User: The target is a transglycosylase SLT domain-containing protein from a Chloroflexota bacterium: MVLAEPRLREVLRAAGWPRSELDNAVTIAFHESRWNPRAINSDDPSGGSYGLFQINGWWKYFGEDEVGERFDPVLAVRPLYNARYALRIWRKSGWKPWSTKRFI

The starting binder is a nanobody: QVQLQESGGGLVQAGGSLRLSCAVSGIPLRRYIMYWYRQAPGKQRELVAIIRPDGSTYYADSAKGRFTISRDNTKNTVYLQMDNLKPEDTAVYYCNARTPYNDYWGQGTQVTVSS

In silico complex, binder last:
Amino acid sequence: MVLAEPRLREVLRAAGWPRSELDNAVTIAFHESRWNPRAINSDDPSGGSYGLFQINGWWKYFGEDEVGERFDPVLAVRPLYNARYALRIWRKSGWKPWSTKRFI
Amino acid sequence: QVQLQESGGGLVQAGGSLRLSCAVSGIPLRRYIMYWYRQAPGKQRELVAIIRPDGSTYYADSAKGRFTISRDNTKNTVYLQMDNLKPEDTAVYYCNARTPYNDYWGQGTQVTVSS
Repeated sequence: MVLAEPRLREVLRAAGWPRSELDNAVTIAFHESRWNPRAINSDDPSGGSYGLFQINGWWKYFGEDEVGERFDPVLAVRPLYNARYALRIWRKSGWKPWSTKRFI
Repeated sequence: QVQLQESGGGLVQAGGSLRLSCAVSGIPLRRYIMYWYRQAPGKQRELVAIIRPDGSTYYADSAKGRFTISRDNTKNTVYLQMDNLKPEDTAVYYCNARTPYNDYWGQGTQVTVSS
């Protein structure tokens, strides 16, 4: 279930992550999900955190306004979808939404 | 400047009711997930209730059936209606506003329930 690092890097490249950010994205994803694309944090009362980047359920409500696309938690366990949505967020605000940025 | 100001606490007898308010300034309430927490002396802060942007709610087991969270986006205010209060509900109650970017806390309002 958990991705190996080479596979994760392939997913990140396919999602369109810039080469300069691949190491950071690998590190963030490790601390968020330990590279498990099916990780769901039910202890997060804000409506959950989903997948490789533990994307917050808040984006379900405001993603269209904020980054041009509503976040779909049903799709969030798909590695490519999650990585592409994280890139949309990152293009807007960098790593600000991820407290795990302290590791990069 | 963002401020969350709780009010409506006080002393009430067991079985009574209180309505807490959290007046929010500096941010539009509708863009946040809103929480009520409480902390009794010597205990860890615990979640009481959540209201989400779509109006859906969550209640801790200790609050279910007795507490109701609501909000009024035109007044930028969140409420916690507390009914059938028990001495174990005695705590400082905190309002909290969150997005993926921000985590704002109020100063708290004391609720004391006498037997």

Where do they meet?

Model: With each chain numbered sequentially, the binder's L47, I50 and R52 meet target loop residue P45, while its I33 and Y35 meet S46. Its CDR loops also cover a helical aromatic patch on the target: W58, W59, Y61 and F62. All structures and binding effects here are computed, not measured.

User: What does I33V+R98P+P100D+Y101F do to the binder?

Model: Predicted affinity falls sharply, and no reliable pose emerges. In the starting binder, I33 and P100 rest against target W58, and P100 and Y101 against W59. Placing a charged aspartate among those rings may be costly, but four simultaneous mutations obscure the cause.

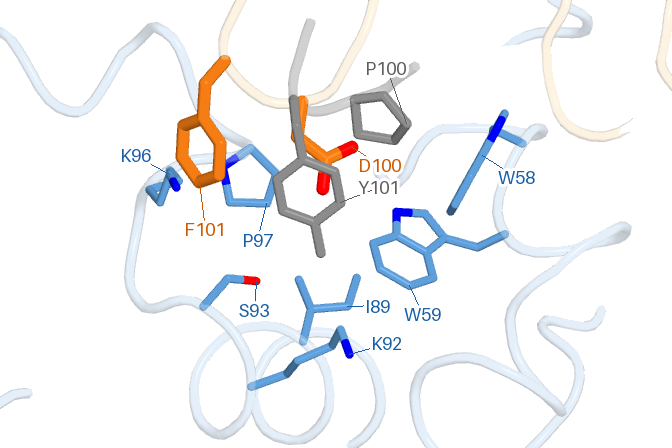
Y101F and P100D overlaid on the earlier pose near target W58, W59 and P97, with old side chains gray, new ones orange and target residues blue. Only one of the repeated predictions is pictured each time, with dashes for its possible hydrogen bonds; the discussion ignores those that don't recur across predictions.

User: And R31K+P53D+D54E+Y101F?

Model: This design scores below the start, which remains the incumbent. In CDR1, K31 loses the arginine's salt bridges to target D65 and E66. In CDR2, D53 gives up proline's contact with target Y61. F101 keeps its packing but cannot hydrogen-bond to target S93. Any of these losses could contribute.

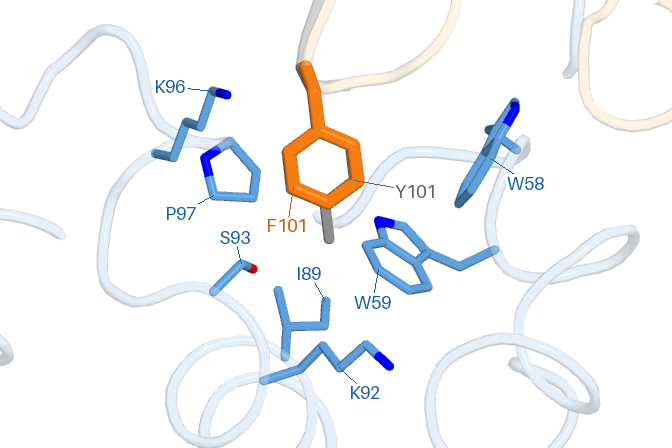
Y101F beside target W58, W59, S93, K96 and P97.

User: What about I50Y alone?

Model: It is disfavored by the calculation. The CDR2 isoleucine lies against target P45, whereas the tyrosine design has no dependable pose. A large aromatic ring probably fits poorly there.

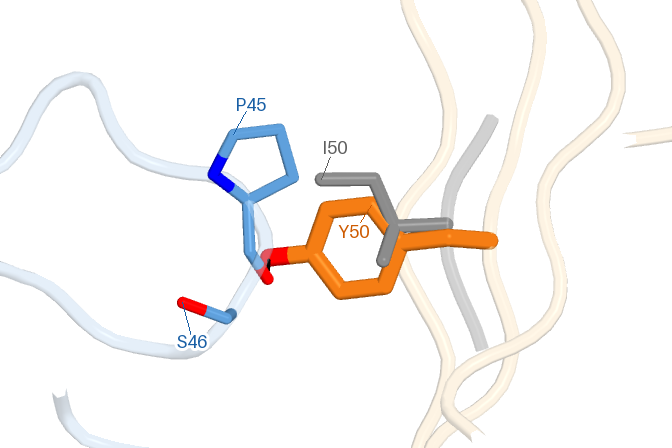
I50Y next to target P45 and S46.

User: How does I33P fare?

Model: It is computed to be strongly unfavorable, with the binding pose left uncertain. I33, in CDR1, spans target S46 and W58. Proline has less reach and restricts the backbone, so it may spoil both the packing and the loop's shape.

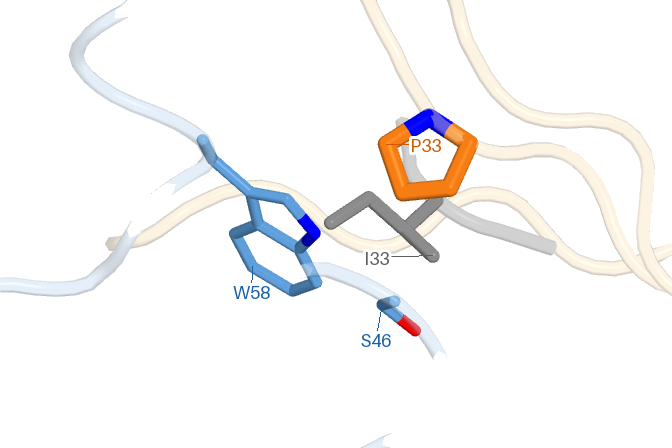
I33P with target S46 and W58.

User: What happens with Y32R+Y101W?

Model: Predicted affinity rises, making this the incumbent. At CDR3 position 101, tryptophan keeps the contacts with target W59 and S93, exchanges K96 and P97 for E66 and K92, and hydrogen-bonds to E66 instead of S93. R32 only grazes target F62, where tyrosine had no stable contact. Binder I33 and T99 gain packing on F62, while R31 loses its E66 salt bridge. The larger ring may help, but neither mutation is isolated.

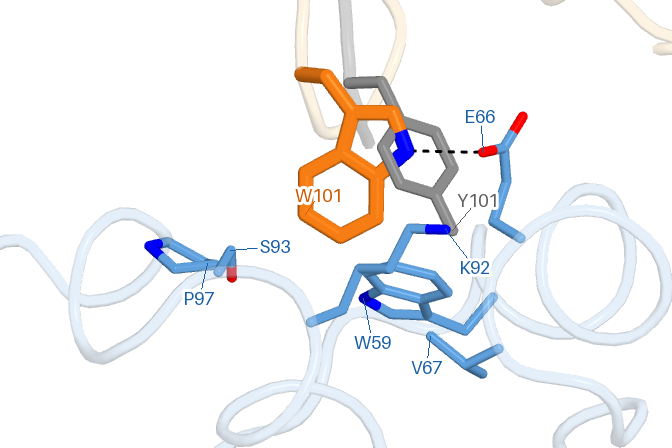
Y101W near target W59, E66, K92 and S93, with the old binder overlaid on the new pose.

User: From there, what about I50V+R52K+Y58W+R98N?

Model: The design scores far below the incumbent. The smaller V50 hardly reaches target P45, although K52 still hydrogen-bonds to its backbone. The binder's new W58 stays on P45, and N98 stays on the target's own W58. Thinner packing at 50 is a plausible contributor, but the largely preserved contacts do not explain so large a drop.

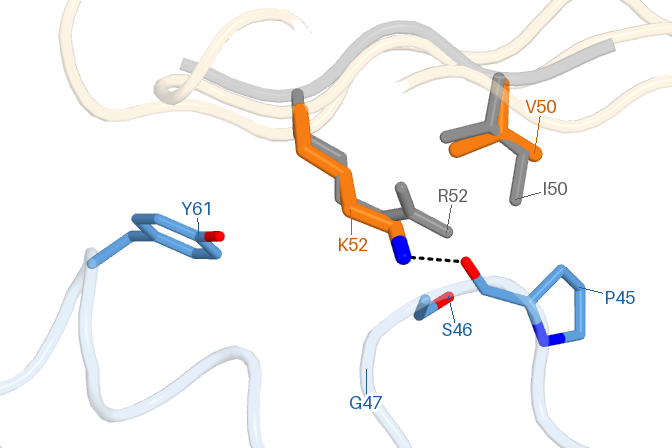
R52K and I50V beside target P45, S46 and Y61.

User: And R32P?

Model: The calculation favors it, so P32 joins W101 in the incumbent. Both arginine and proline merely brush target F62. Binder R31 regains its salt bridge to target E66, while I33 loses packing on Y61, D54 its hydrogen bond to Y61, and P100 its packing on W58. The effect is probably indirect, perhaps through the shape of CDR1.

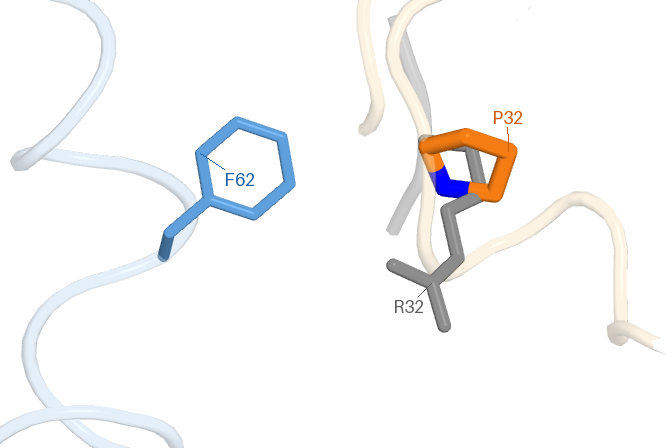
R32P near target F62.

User: What does I50L+P53S+D54N+W101F give?

Model: A fall in predicted affinity. L50 still meets target P45 and N54 still meets Y61, but S53 loses most of proline's contact with Y61. F101 touches the same target residues as tryptophan, without the E66 hydrogen bond. Losing proline's rigid, nonpolar ring may matter, though the mutations cannot be separated here.

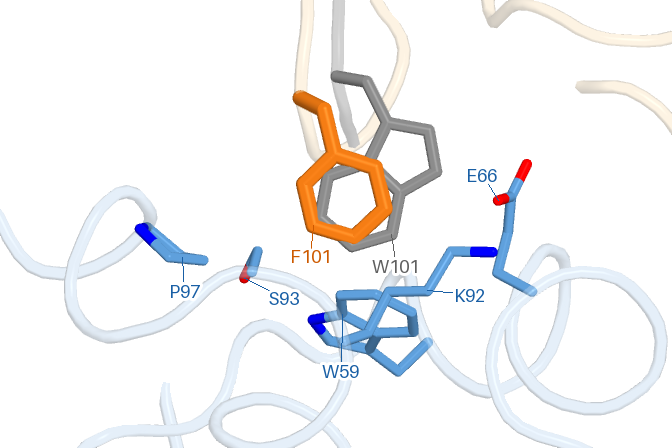
W101F among target W59, E66, K92 and S93.

User: How about P28I+P32Y+I50L+W101F?

Model: This combination is computed to be favorable and becomes the incumbent. Position 28 has no lasting target contact before or after, and the restored Y32 only skims target F62. L50 holds target P45, and F101 lies against W59, E66, K92 and S93. Binder R52 adds a hydrogen bond to the target's S46 backbone, I33 gains packing on S46 and framework L47 on P45, while R31 loses its E66 salt bridge.

A closer fit around the target loop may explain the gain. I50L and W101F also appear in the previous design, so its drop probably reflects the changes at 53 and 54 or the different CDR1.

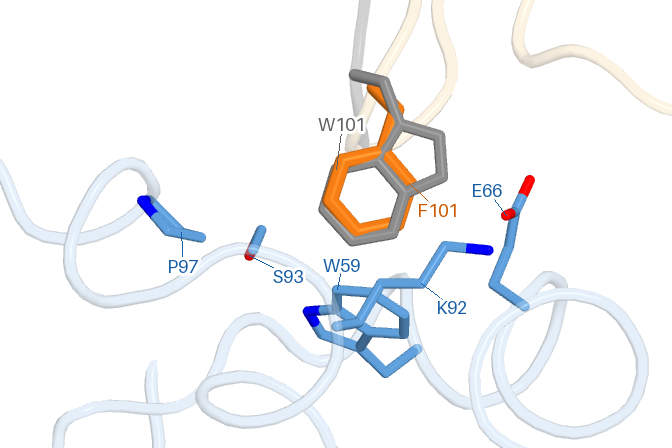
W101F with target W59, E66, K92 and S93.

User: What is the effect of R31K+R52V+P100L+F101M?

Model: Predicted affinity drops steeply, and the binder cannot be placed with confidence. R31 has little contact to lose, but valine cannot reproduce R52's hydrogen bonds to the target loop. The CDR3 mutations also replace two rings that sit against target W59 with flexible chains. Either region could be responsible.

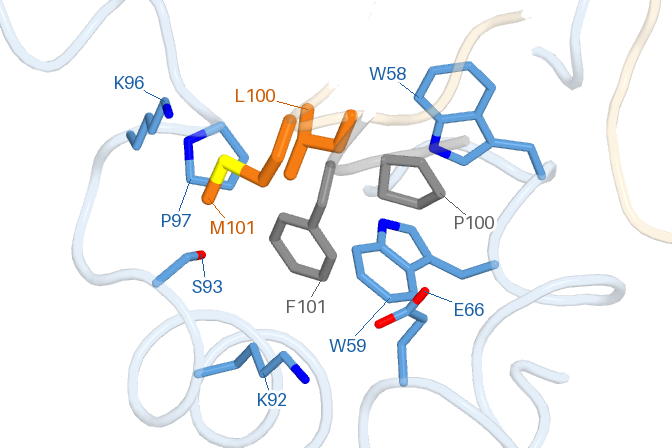
P100L and F101M overlaid on the earlier pose near target W58, W59, E66 and S93.

User: And Y32L+Y35R?

Model: The pair is heavily disfavored by the calculation. L32 brushes target F62 as tyrosine does, and R35 keeps the hydrogen bond to target S46. However, binder R52 loses its bond to the S46 backbone and P53 leaves F62, although R31 gains a salt bridge to target D65. A charged residue at 35 may disturb its neighbors even while keeping its own bond.

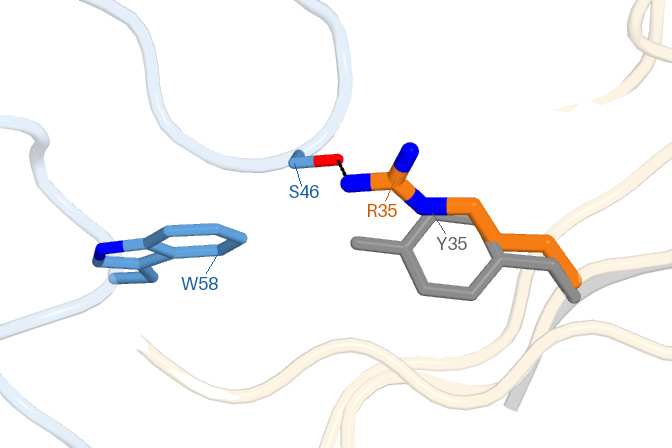
Y35R beside target S46 and W58.

User: What about R52K by itself?

Model: It scores below the incumbent. Arginine hydrogen-bonds to the target backbone at both P45 and S46. Lysine keeps the P45 bond and the packing on Y61 but only rests against S46, and binder L47 loses contact with P45. Since the charge is unchanged, arginine's broad, multi-donor guanidinium group seems to be what suits this loop.

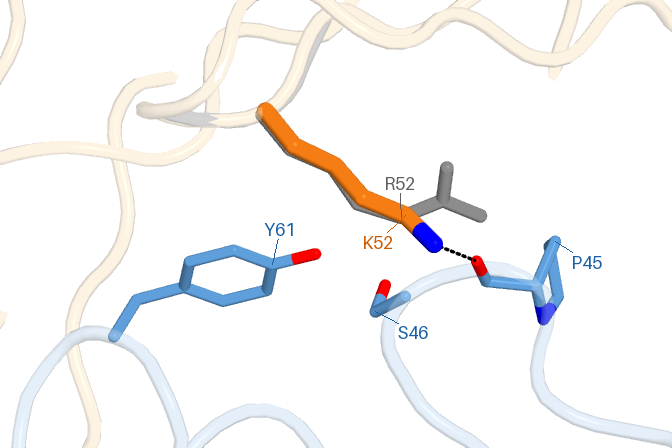
R52K with target P45, S46 and Y61.

User: How does I33Y+S56Y+P100R+F101W turn out?

Model: It is computed to be very unfavorable and yields no trustworthy pose. All four side chains grow. S56 is only marginally in touch with target Y61, but I33 and P100 already lie against target W58 and F62, so crowding there is plausible. Tryptophan at 101 appears in earlier incumbents, making it a less likely cause.

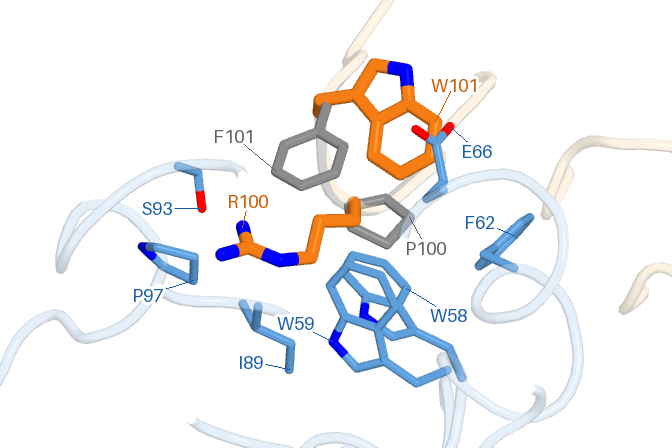
P100R and F101W overlaid on the earlier pose near target W58, W59, F62 and E66.

User: What of Y32E+Y35Q+D54L+R98A?

Model: Predicted affinity falls a long way, with no well-defined pose. The mutations remove binder Y35, which hydrogen-bonds to target S46, D54, which bonds to Y61, and R98, which lies against W58. They also add a negative charge near F62. Their individual costs are unknown.

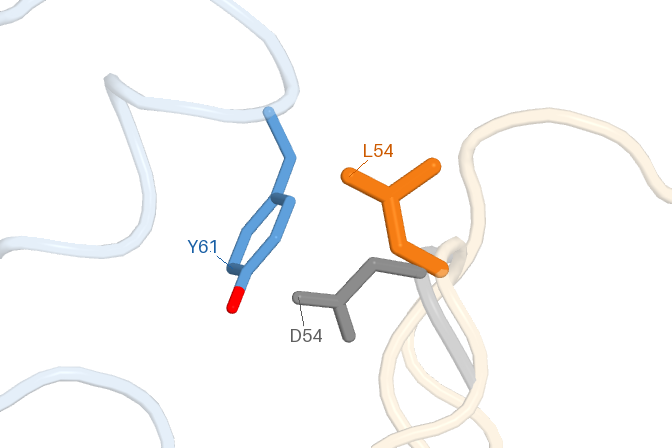
D54L overlaid on the earlier pose beside target Y61.

User: And R52Y?

Model: The calculation strongly disfavors it, and no convincing pose remains. A rigid phenol probably cannot match arginine's two bonds to the target's P45 and S46 backbone while also lying against Y61. The penalty exceeds that for lysine, which keeps the charge and flexibility.

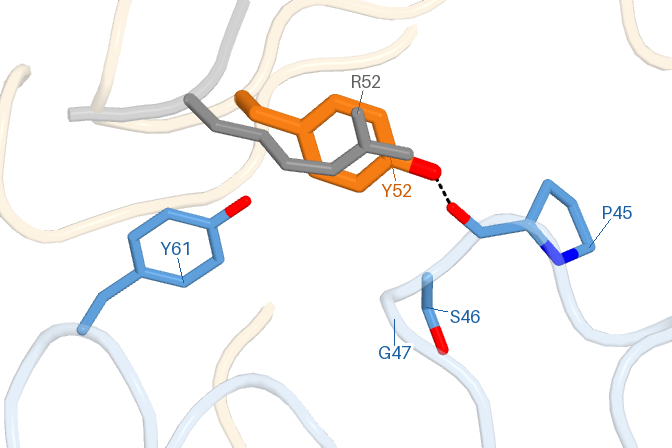
R52Y near target P45, S46 and Y61.

User: What does L50N do?

Model: It scores well below the incumbent. Asparagine replaces leucine's packing on target P45 with a hydrogen bond to that residue's backbone. CDR3 gains some packing, but three hydrogen bonds disappear: binder Y35 and R52 to target S46, and D54 to Y61. Nonpolar contact at 50 appears to support the surrounding network better than the new bond does.

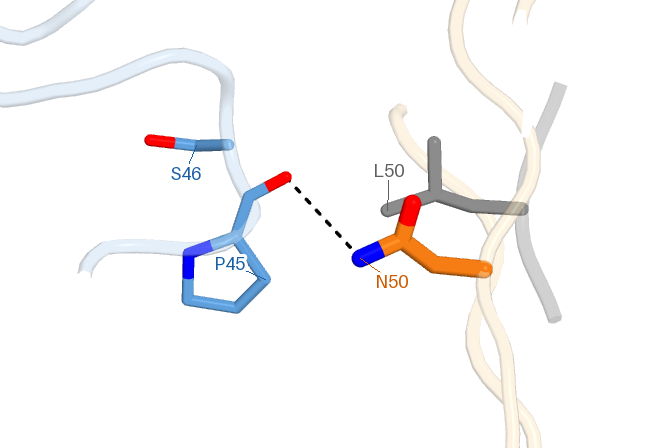
L50N beside target P45 and S46.

User: And L50I+R52Q+D54A+S56R?

Model: Predicted affinity falls greatly, and the pose shifts. I50 still meets target P45, but Q52 keeps only the P45 backbone bond, A54 cannot hydrogen-bond to target Y61, and R56 finds no consistent partner. Binder Y35 loses its bond to target S46, and R31's new contacts with target W58, F62 and D65 do not compensate. This fits the other losses on replacing R52, without isolating it.

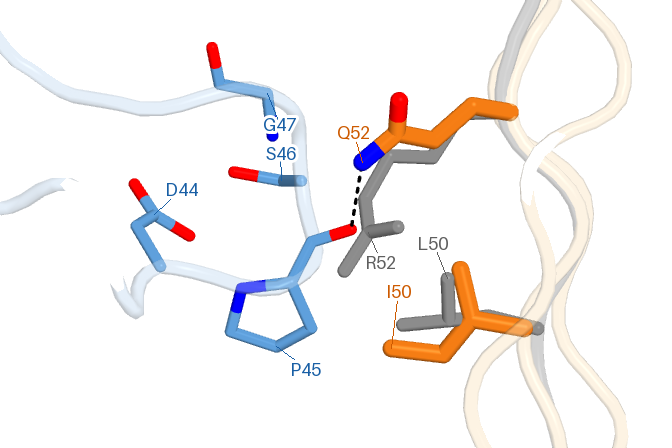
R52Q and L50I near target D44, P45, S46 and G47, with the old binder overlaid on the new pose.

User: Which design is best overall?

Model: The one produced by P28I+P32Y+I50L+W101F: QVQLQESGGGLVQAGGSLRLSCAVSGIILRRYIMYWYRQAPGKQRELVALIRPDGSTYYADSAKGRFTISRDNTKNTVYLQMDNLKPEDTAVYYCNARTPFNDYWGQGTQVTVSS

Its net differences from the start are P28I+I50L+Y101F. It scores far above the start and has a confidently predicted interface.

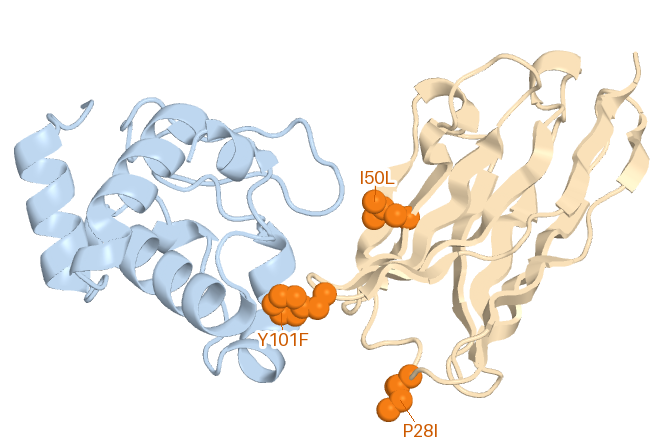
The final complex, with the target pale blue, the binder pale orange and side chains that differ from the start as orange spheres.

User: So what does this target want from a binder?

Model: At the target's P45 and S46 loop, the predictions favor arginine at binder position 52, bonding to the backbone, and a medium-sized aliphatic residue at 50, leucine or isoleucine. Binder L47 and Y58 complete the packing on P45, and Y35 hydrogen-bonds to S46.

Over the target's aromatic patch, the favored designs keep I33 against W58 and F62, P53 and D54 against Y61, P100 beside W59, and an aromatic ring at 101 between W59 and S93. Single mutations directly support the choices at 33, 50 and 52, while those at 35, 53, 54, 100 and 101 rest on combinations.

The predictions argue against lysine or tyrosine at 52, asparagine or tyrosine at 50, and proline at 33. Less certainly, they disfavor charged residues at 35, 53 and 100. They favor preserving nonpolar packing and the hydrogen bonds around the target loop over adding an isolated bond or a peripheral salt bridge.